# Designing a nanobody against a Moumouvirus ankyrin repeat protein

The target was an ankyrin repeat-containing protein from Moumouvirus, possibly just one domain of it.

Target sequence: MINEYEFKKYLVDAIRIDNINSAIELIKKHKYYNVALDTSIKENYIMLVKYLIINKYCSIDDAIIISLENLQMEIFSYLKKFVTDLKPLLNVVILNNNADSIIQIMEKIQDPYNFFY

Starting nanobody: QVQLVESGGGVVQPGRSLRLSCAASGSIDNIVVTGWYRQAPGKQRELVASIDDIIGNTNYADSVKGRFTISRDNSKNTMYLQMNSLKPEDTAVYYCYARVAVATSLGGLDFADYWGQGTQVTVSS

This is the structural model for those sequences.
């Protein structure tokens, strides 16, 4: 039995060698779904994000917010296709982040494929 | 919305091969399962082969294991069913199938199923 900190370290190791099967086995065994979601998004590992959402282990809304807050625009672009109204989620992001972060996030939403920012 | 277009059906002799193709277009990033079903006259539609789009696991009906192979060419957004050692019992309309993840509203996840128009495969001597 491992704690969330140890789980995150092992999950990052599996992600960085692109071993999705090991990552999924860790998630099945320890069930730290929200840690797995946050870690997968921060590591930009979209396949594991898809796994967590499709199996309904994690909220799409939470994943969108985390993706925006971490400027993971590929993951955000995938997830926004499941949402009919982004306004409530953007409001959460605006309310919970400082002005500099909000400016960065909003610029990326307008031009998500501009890699020079 | 996903559109599926099948091709490659036809009439062949027993023991021969056919390759079915299914070109997918539309919201294809949201596809979570792709596959082939078939329906013979007077029978229910049955699964032939499928791919889990995230992990890549395949599933085959027992009646086609070892003879049929499902595969995907990501560069063309096209799925294939290679059908070898065809038998008269394989005669059916073959349907391309996709299951797509969709949002229901306020963050709920649901699924929508899409079907091609079907392509006839006839195996007869």
């Amino acid at each position: 039995m491992i704690n969330e900190y140890e789980f995150k370290k092992y999950l990052v190791d599996a992600i960085r060698i692109d071993n999705i099967n090991s990552a999924i086995e860790l998630i099945k065994k320890h069930k730290y779904y929200n840690v797995a979601l946050d870690t997968s998004i921060k590591e930009n590992y979209i396949m594991l994000v898809k796994y967590l959402i499709i199996n309904k282990y994690c909220s799409i809304d939470d994943a969108i917010i985390i993706s925006l807050e971490n400027l993971q625009m590929e993951i955000f672009s995938y997830l926004k296709k499941f949402v009919t109204d982004l306004k409530p989620l953007l409001n959460v992001v605006i309310l919970n982040n400082n002005a500099d972060s909000i400016i960065q996030i909003m610029e990326k939403i307008q031009d998500p494929y501009n890699f020079f920012y | 919305q996903v559109q599926l277009v099948e091709s490659g059906g036809g009439v062949v002799q027993p023991g021969r091969s056919l390759r079915l193709s299914c070109a997918a277009s539309g919201s294809i990033d949201n596809i979570v399962v792709t596959g082939w079903y078939r329906q013979a006259p007077g029978k229910q539609r049955e699964l032939v082969a499928s791919i889990d789009d995230i992990i890549g696991n395949t599933n085959y009906a027992d009646s086609v294991k070892g003879r049929f192979t499902i595969s995907r060419d990501n560069s063309k957004n096209t799925m294939y069913l290679q059908m070898n050692s065809l038998k008269p019992e394989d005669t059916a309309v073959y349907y391309c199938y996709a299951r797509v993840a969709v949002a229901t509203s306020l963050g709920g996840l649901d699924f929508a199923d899409y079907w091609g128009q079907g392509t006839q495969v006839t195996v007869s001597s």

The site was largely helical and included the hydrophobic target residues I24, M47, Y51, I54, I60 and F82. Numbering is sequential along each chain and follows no antibody scheme. All structures and binding outcomes here were computed, not measured.

At the start, binder I54 in CDR2 lay against target M47, K50, Y51 and I54. Binder V32 in CDR1 and F111 in CDR3 also met target I54, while A101, A103 and L109 of CDR3 gathered around target F82. Each design was made from, and compared with, the best so far, called the working design.

## Design 1: I55Y+A103Y

The binder bearing I55Y+A103Y was predicted to underperform the starting design. Binder I55 had rested against target I24, and binder A103 against target F82. With tyrosines in their place, the nanobody could not be positioned reliably. The rings may have been too bulky, but neither could be blamed individually.

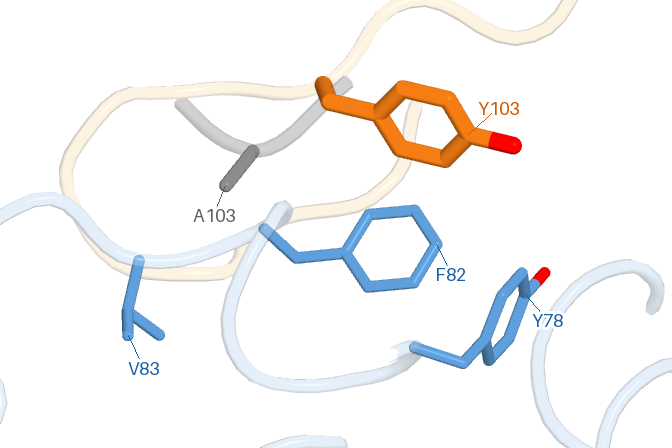
Binder change A103Y is shown near target Y78, F82 and V83, with the old side chain gray, the new one orange and target residues blue. These views use one predicted model apiece and draw its polar contacts as dashes; the text counts only contacts that most of the models share.

## Design 2: I55T+G107S

After I55T+G107S, modelled binding moved sharply upward. Binder T55 gave up isoleucine's packing against target I24 and only grazed I20, N21 and I24. Binder S107 brushed target F82, V83 and T84, where glycine had made no lasting contact. Small polar side chains may suit these edges of the site, although such light contacts do not explain so large a gain. Both changes entered the working design.

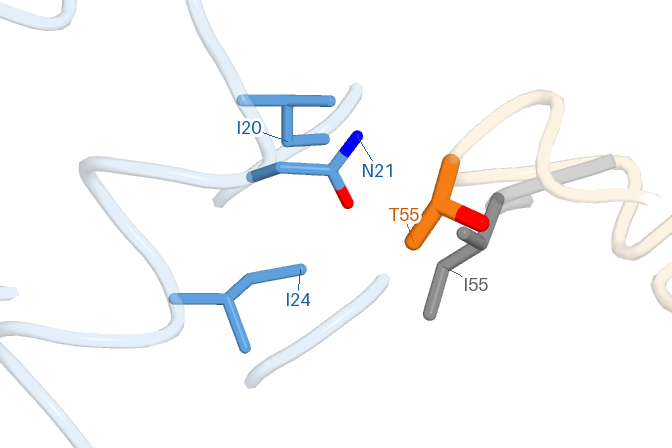
Binder change I55T is shown beside target I20, N21 and I24.

## Design 3: A103I+S107E

Given A103I+S107E, the nanobody was predicted to bind far worse. Binder A103 and S107 had both sat by target F82, and no dependable arrangement of the complex emerged once they were replaced. A branched side chain and a longer, charged one may have crowded this part of CDR3.

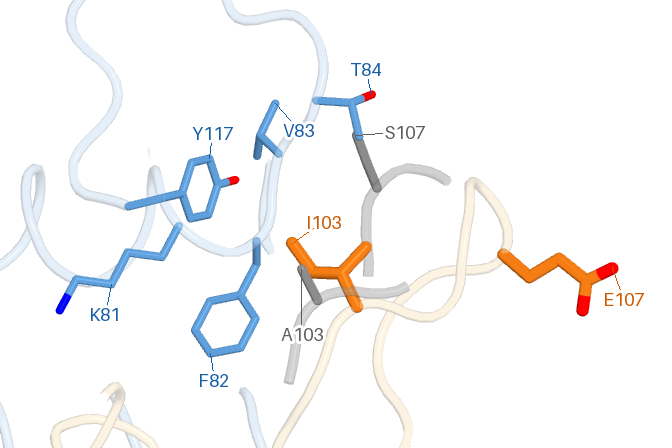
Binder changes A103I+S107E are shown with target K81, F82, V83 and T84.

## Design 4: D29P+G108A

With D29P+G108A, the binder was expected to bind less tightly. Proline removed the salt bridge from binder D29 to target K81. Binder G108 had formed a backbone-to-backbone hydrogen bond with target F82, whereas alanine only skimmed I60 and F82. Binder T55 gained packing against target I20, and binder S105 a backbone hydrogen bond to target T84, but these apparently did not cover the losses.

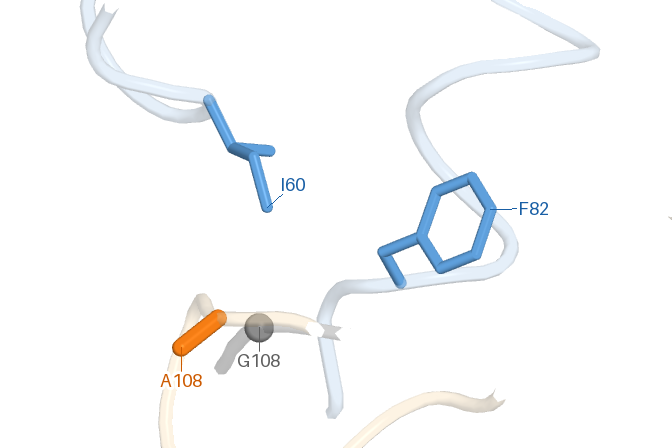
Binder change G108A is shown near target I60 and F82.

## Design 5: G108W+A112S

The binder carrying G108W+A112S fell below the working design in predicted binding. Tryptophan lay against target K56, C58 and S59 but lost glycine's backbone bond to F82. Binder position 112 made no lasting contact before or after. Elsewhere, binder N30 engaged target K81 and F82, and binder T104 bonded to the F82 backbone, while the D29 salt bridge disappeared. The new contacts seem to have been worth less than those they replaced.

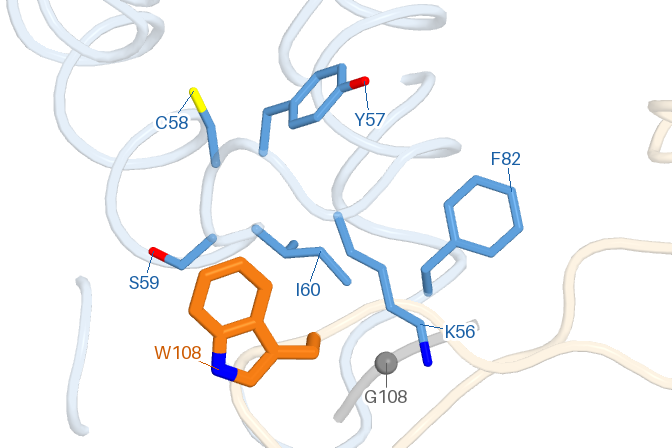
Binder change G108W is shown with target K56, C58, S59 and F82.

## Design 6: L106M+G108L

Computed binding moved downward after L106M+G108L. Binder L106 had lightly touched target F82 and T84, and binder G108 had bonded to the F82 backbone. Neither replacement held any consistent contact, so the hydrogen bond was lost with no hydrophobic packing in return, a plausible reason for the decline.

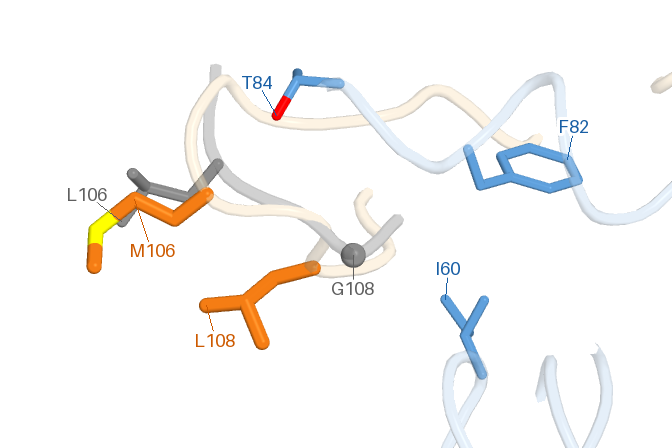
Binder changes L106M+G108L are shown near target I60, F82 and T84.

## Design 7: N30F+L106W

Given N30F+L106W, the nanobody was expected to bind worse. Binder F30 settled against target Y78 and F82, aromatic residues that asparagine had only grazed. However, binder W106 found no stable partner, and the bond between binder G108 and target F82 vanished. A reasonable aromatic contact in CDR1 may have been outweighed by a disturbance in CDR3.

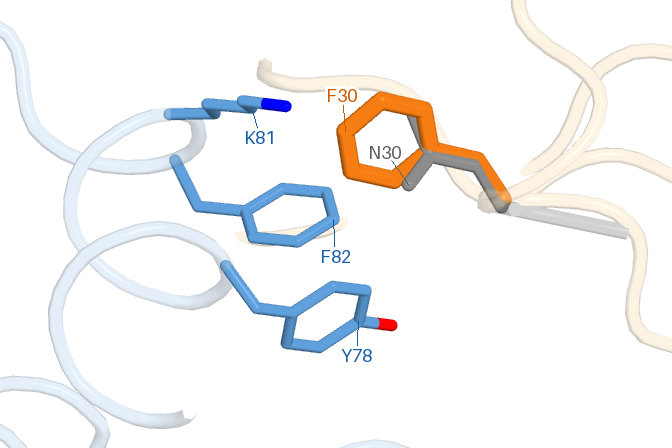
Binder change N30F is shown beside target Y78, K81 and F82.

## Design 8: D29E+S105T

With D29E+S105T, predicted binding was weaker. Binder E29 kept the salt bridge to target K81, and binder T105 made a backbone hydrogen bond to target T84, which serine had merely brushed. The contacts do not explain this result.

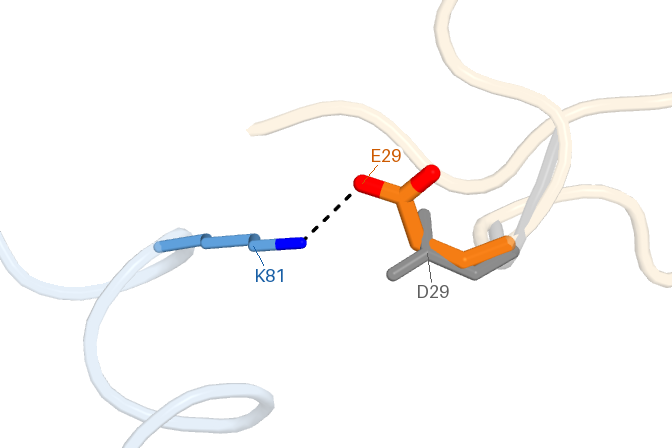
Binder change D29E is shown with target K81.

## Design 9: V32F+A103M

The binder bearing V32F+A103M was predicted to underperform the working design. Binder F32 still lay against target I54, and binder M103 extended alanine's contact with target F82 to V83 and T84. Like the earlier designs that enlarged position 103, this one fared worse, suggesting limited room there, though V32F may have contributed.

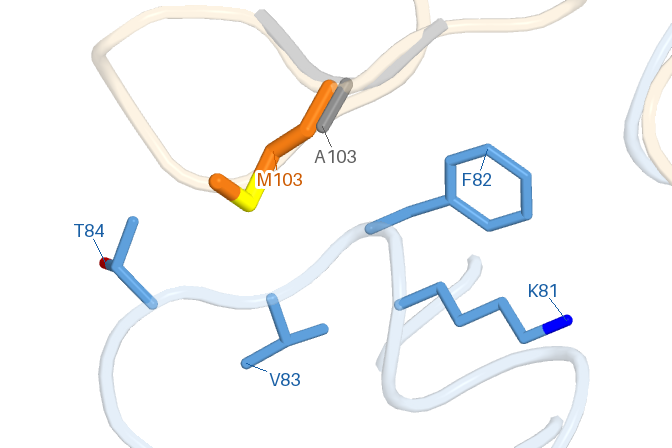
Binder change A103M is shown near target K81, F82, V83 and T84.

## Design 10: G108E+L109I

After G108E+L109I, modelled binding stayed about level. Binder E108 lost the backbone bond to target F82. Binder I109 retained leucine's packing against target I53, I54, I60 and F82, and made a backbone hydrogen bond to K56, a contact seen at the start but absent from the working design. One bond may have offset the other. The working design was left unchanged.

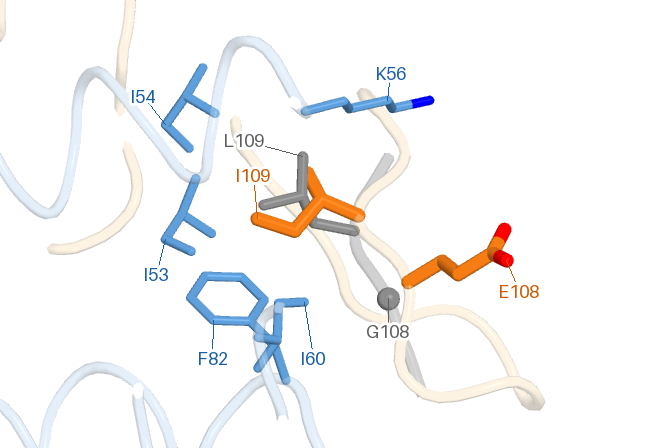
Binder changes G108E+L109I are shown with target I53, I54, K56, I60 and F82.

## Design 11: L106P+L109V

Given L106P+L109V, the nanobody was predicted to bind better. Where binder L106 had made only glancing contact, the backbone of P106 hydrogen bonded to target T84, including its backbone. Proline restricts a loop's motion and may have held its own carbonyl in a useful orientation. Binder V109 kept the packing against target F82, gave up that against I53, I54 and I60, and made the backbone bond to K56. Backbone fit perhaps mattered more here than the extent of hydrophobic contact. Both changes were carried forward.

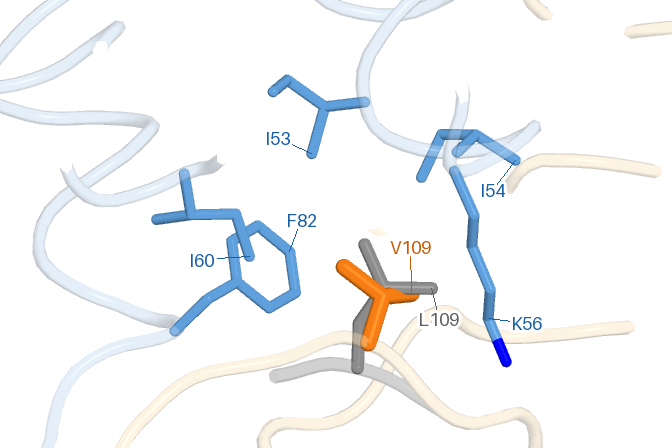
Binder change L109V is shown among target I53, I54, K56, I60 and F82.

## Design 12: G108F+V109T

With G108F+V109T, the binder was expected to bind far less tightly. Binder F108 leaned on target K56 instead of bonding to F82. The polar T109 bonded to the backbone of target I54, abandoning valine's contacts with K56 and F82. Binder P106 lost its bond to the backbone of target T84, binder A101 shifted from target F82 to I54, and binder I54 lost contact with target I54. Although binder N30 gained packing against target F82, the pattern suggests that CDR3 had slipped out of place.

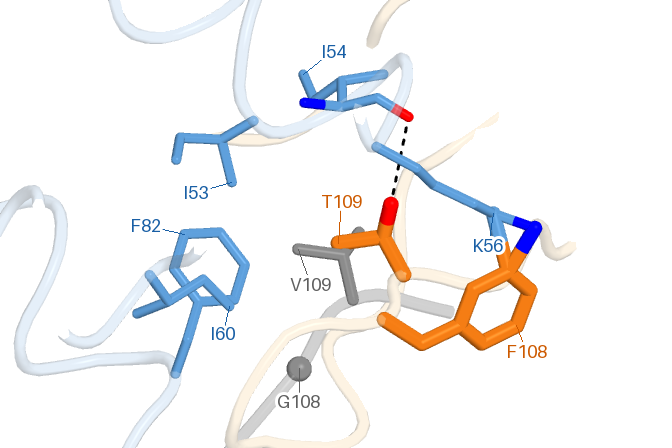
Binder changes G108F+V109T are shown with target I53, I54, K56, I60 and F82.

## Design 13: G108N+F111D

The binder carrying G108N+F111D fell far below the working design in predicted binding. Binder N108 lost the backbone bond to target F82, and D111 lost phenylalanine's contact with target I54, a hydrophobic residue poorly matched to a carboxylate. Binder P106 and S107 also let go of target T84 and V83, respectively. New packing between binder V109 and target I60 seemingly offered little compensation.

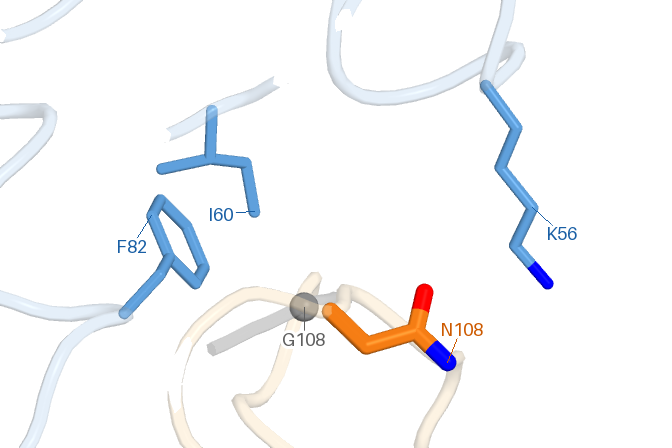
Binder change G108N is shown near target K56, I60 and F82.

## Design 14: T55A+G108P

Computed binding dropped steeply after T55A+G108P. Binder T55 had grazed target I20, N21 and I24, and binder G108 had bonded to target F82, but the altered complex was too uncertain for contacts to be assigned. Proline lacks an amide hydrogen and cannot adopt many of glycine's conformations, so it may have distorted CDR3. The effect of T55A could not be separated.

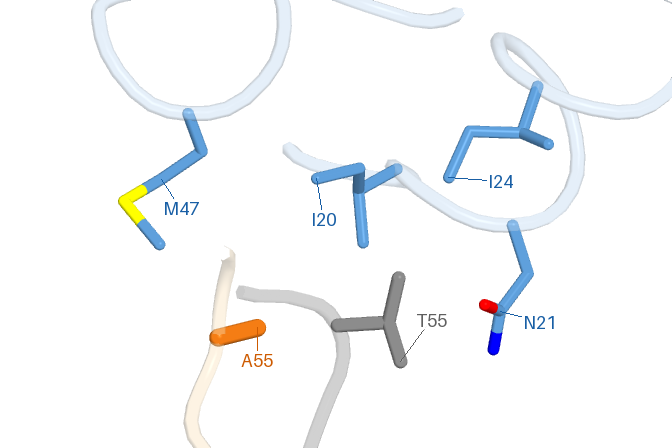
Binder change T55A is shown beside target I20, N21, I24 and M47.

## Design 15: S105M+F111D

Given S105M+F111D, the nanobody was expected to bind much worse. Binder M105 made fuller contact with target T84 than serine had, but D111 again failed to engage target I54. Binder A101 and V109 picked up packing against target I54 and I53, respectively, while V109 lost its backbone bond to K56. Both designs containing F111D declined sharply, which suggests that the ring mattered, although the change was never tested alone.

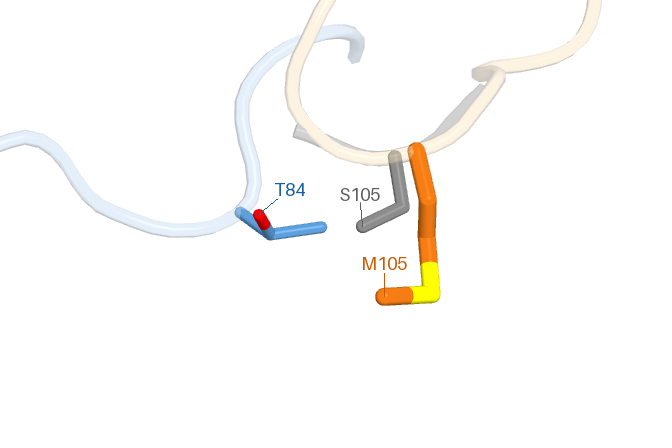
Binder change S105M is shown with target T84.

## Design 16: N30T+S105G

With N30T+S105G, the binder was expected to bind more tightly. Like the residues they replaced, binder T30 only brushed target Y78, K81 and F82, and binder G105 only brushed target T84. Nearby, binder D29 gained a backbone hydrogen bond to target K50, while binder S107 lost its packing against target V83. The benefit may have come indirectly, through loop shape. Both changes were kept.

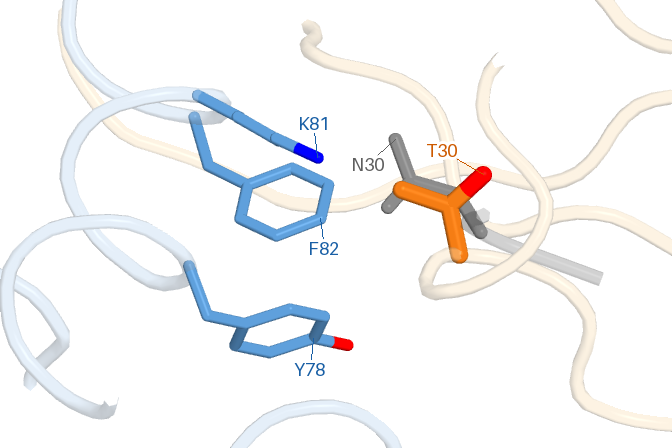
Binder change N30T is shown near target Y78, K81 and F82.

## The final design and what the target favored

Design 16 was the best overall. It carried N30T+I55T+S105G+L106P+G107S+L109V and was predicted to bind far better than the start, with a confidently modelled interface.

Final sequence: QVQLVESGGGVVQPGRSLRLSCAASGSIDTIVVTGWYRQAPGKQRELVASIDDITGNTNYADSVKGRFTISRDNSKNTMYLQMNSLKPEDTAVYYCYARVAVATGPSGVDFADYWGQGTQVTVSS

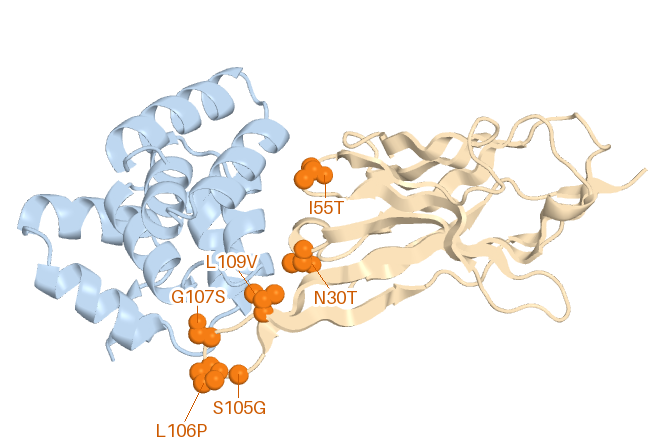
The whole final complex is shown with the target pale blue, the binder pale orange and side chains that differ from the start as orange spheres.

Because changes came in pairs, preferences at single positions remain inferences. The predictions favored hydrophobic coverage of target I54 by binder V32, I54 and F111, and compact nonpolar side chains against target F82, supplied by binder A101, A103 and V109.

They also favored a CDR3 attached through its backbone, with binder P106 bonded to target T84, G108 to F82, and V109 to K56. Around this core, binder D29 engaged target K81 and K50, while binder N57 and S107 hydrogen bonded to target N21 and D61, respectively. Threonine at binder positions 30 and 55 and glycine at 105 suited the lightly contacting edges.

The predictions argued against enlarging binder A103, replacing D29, putting methionine or tryptophan at 106, or exchanging F111 for aspartate. Glycine was the safest choice at binder position 108: one design replacing it held level, and all the others were predicted to bind worse.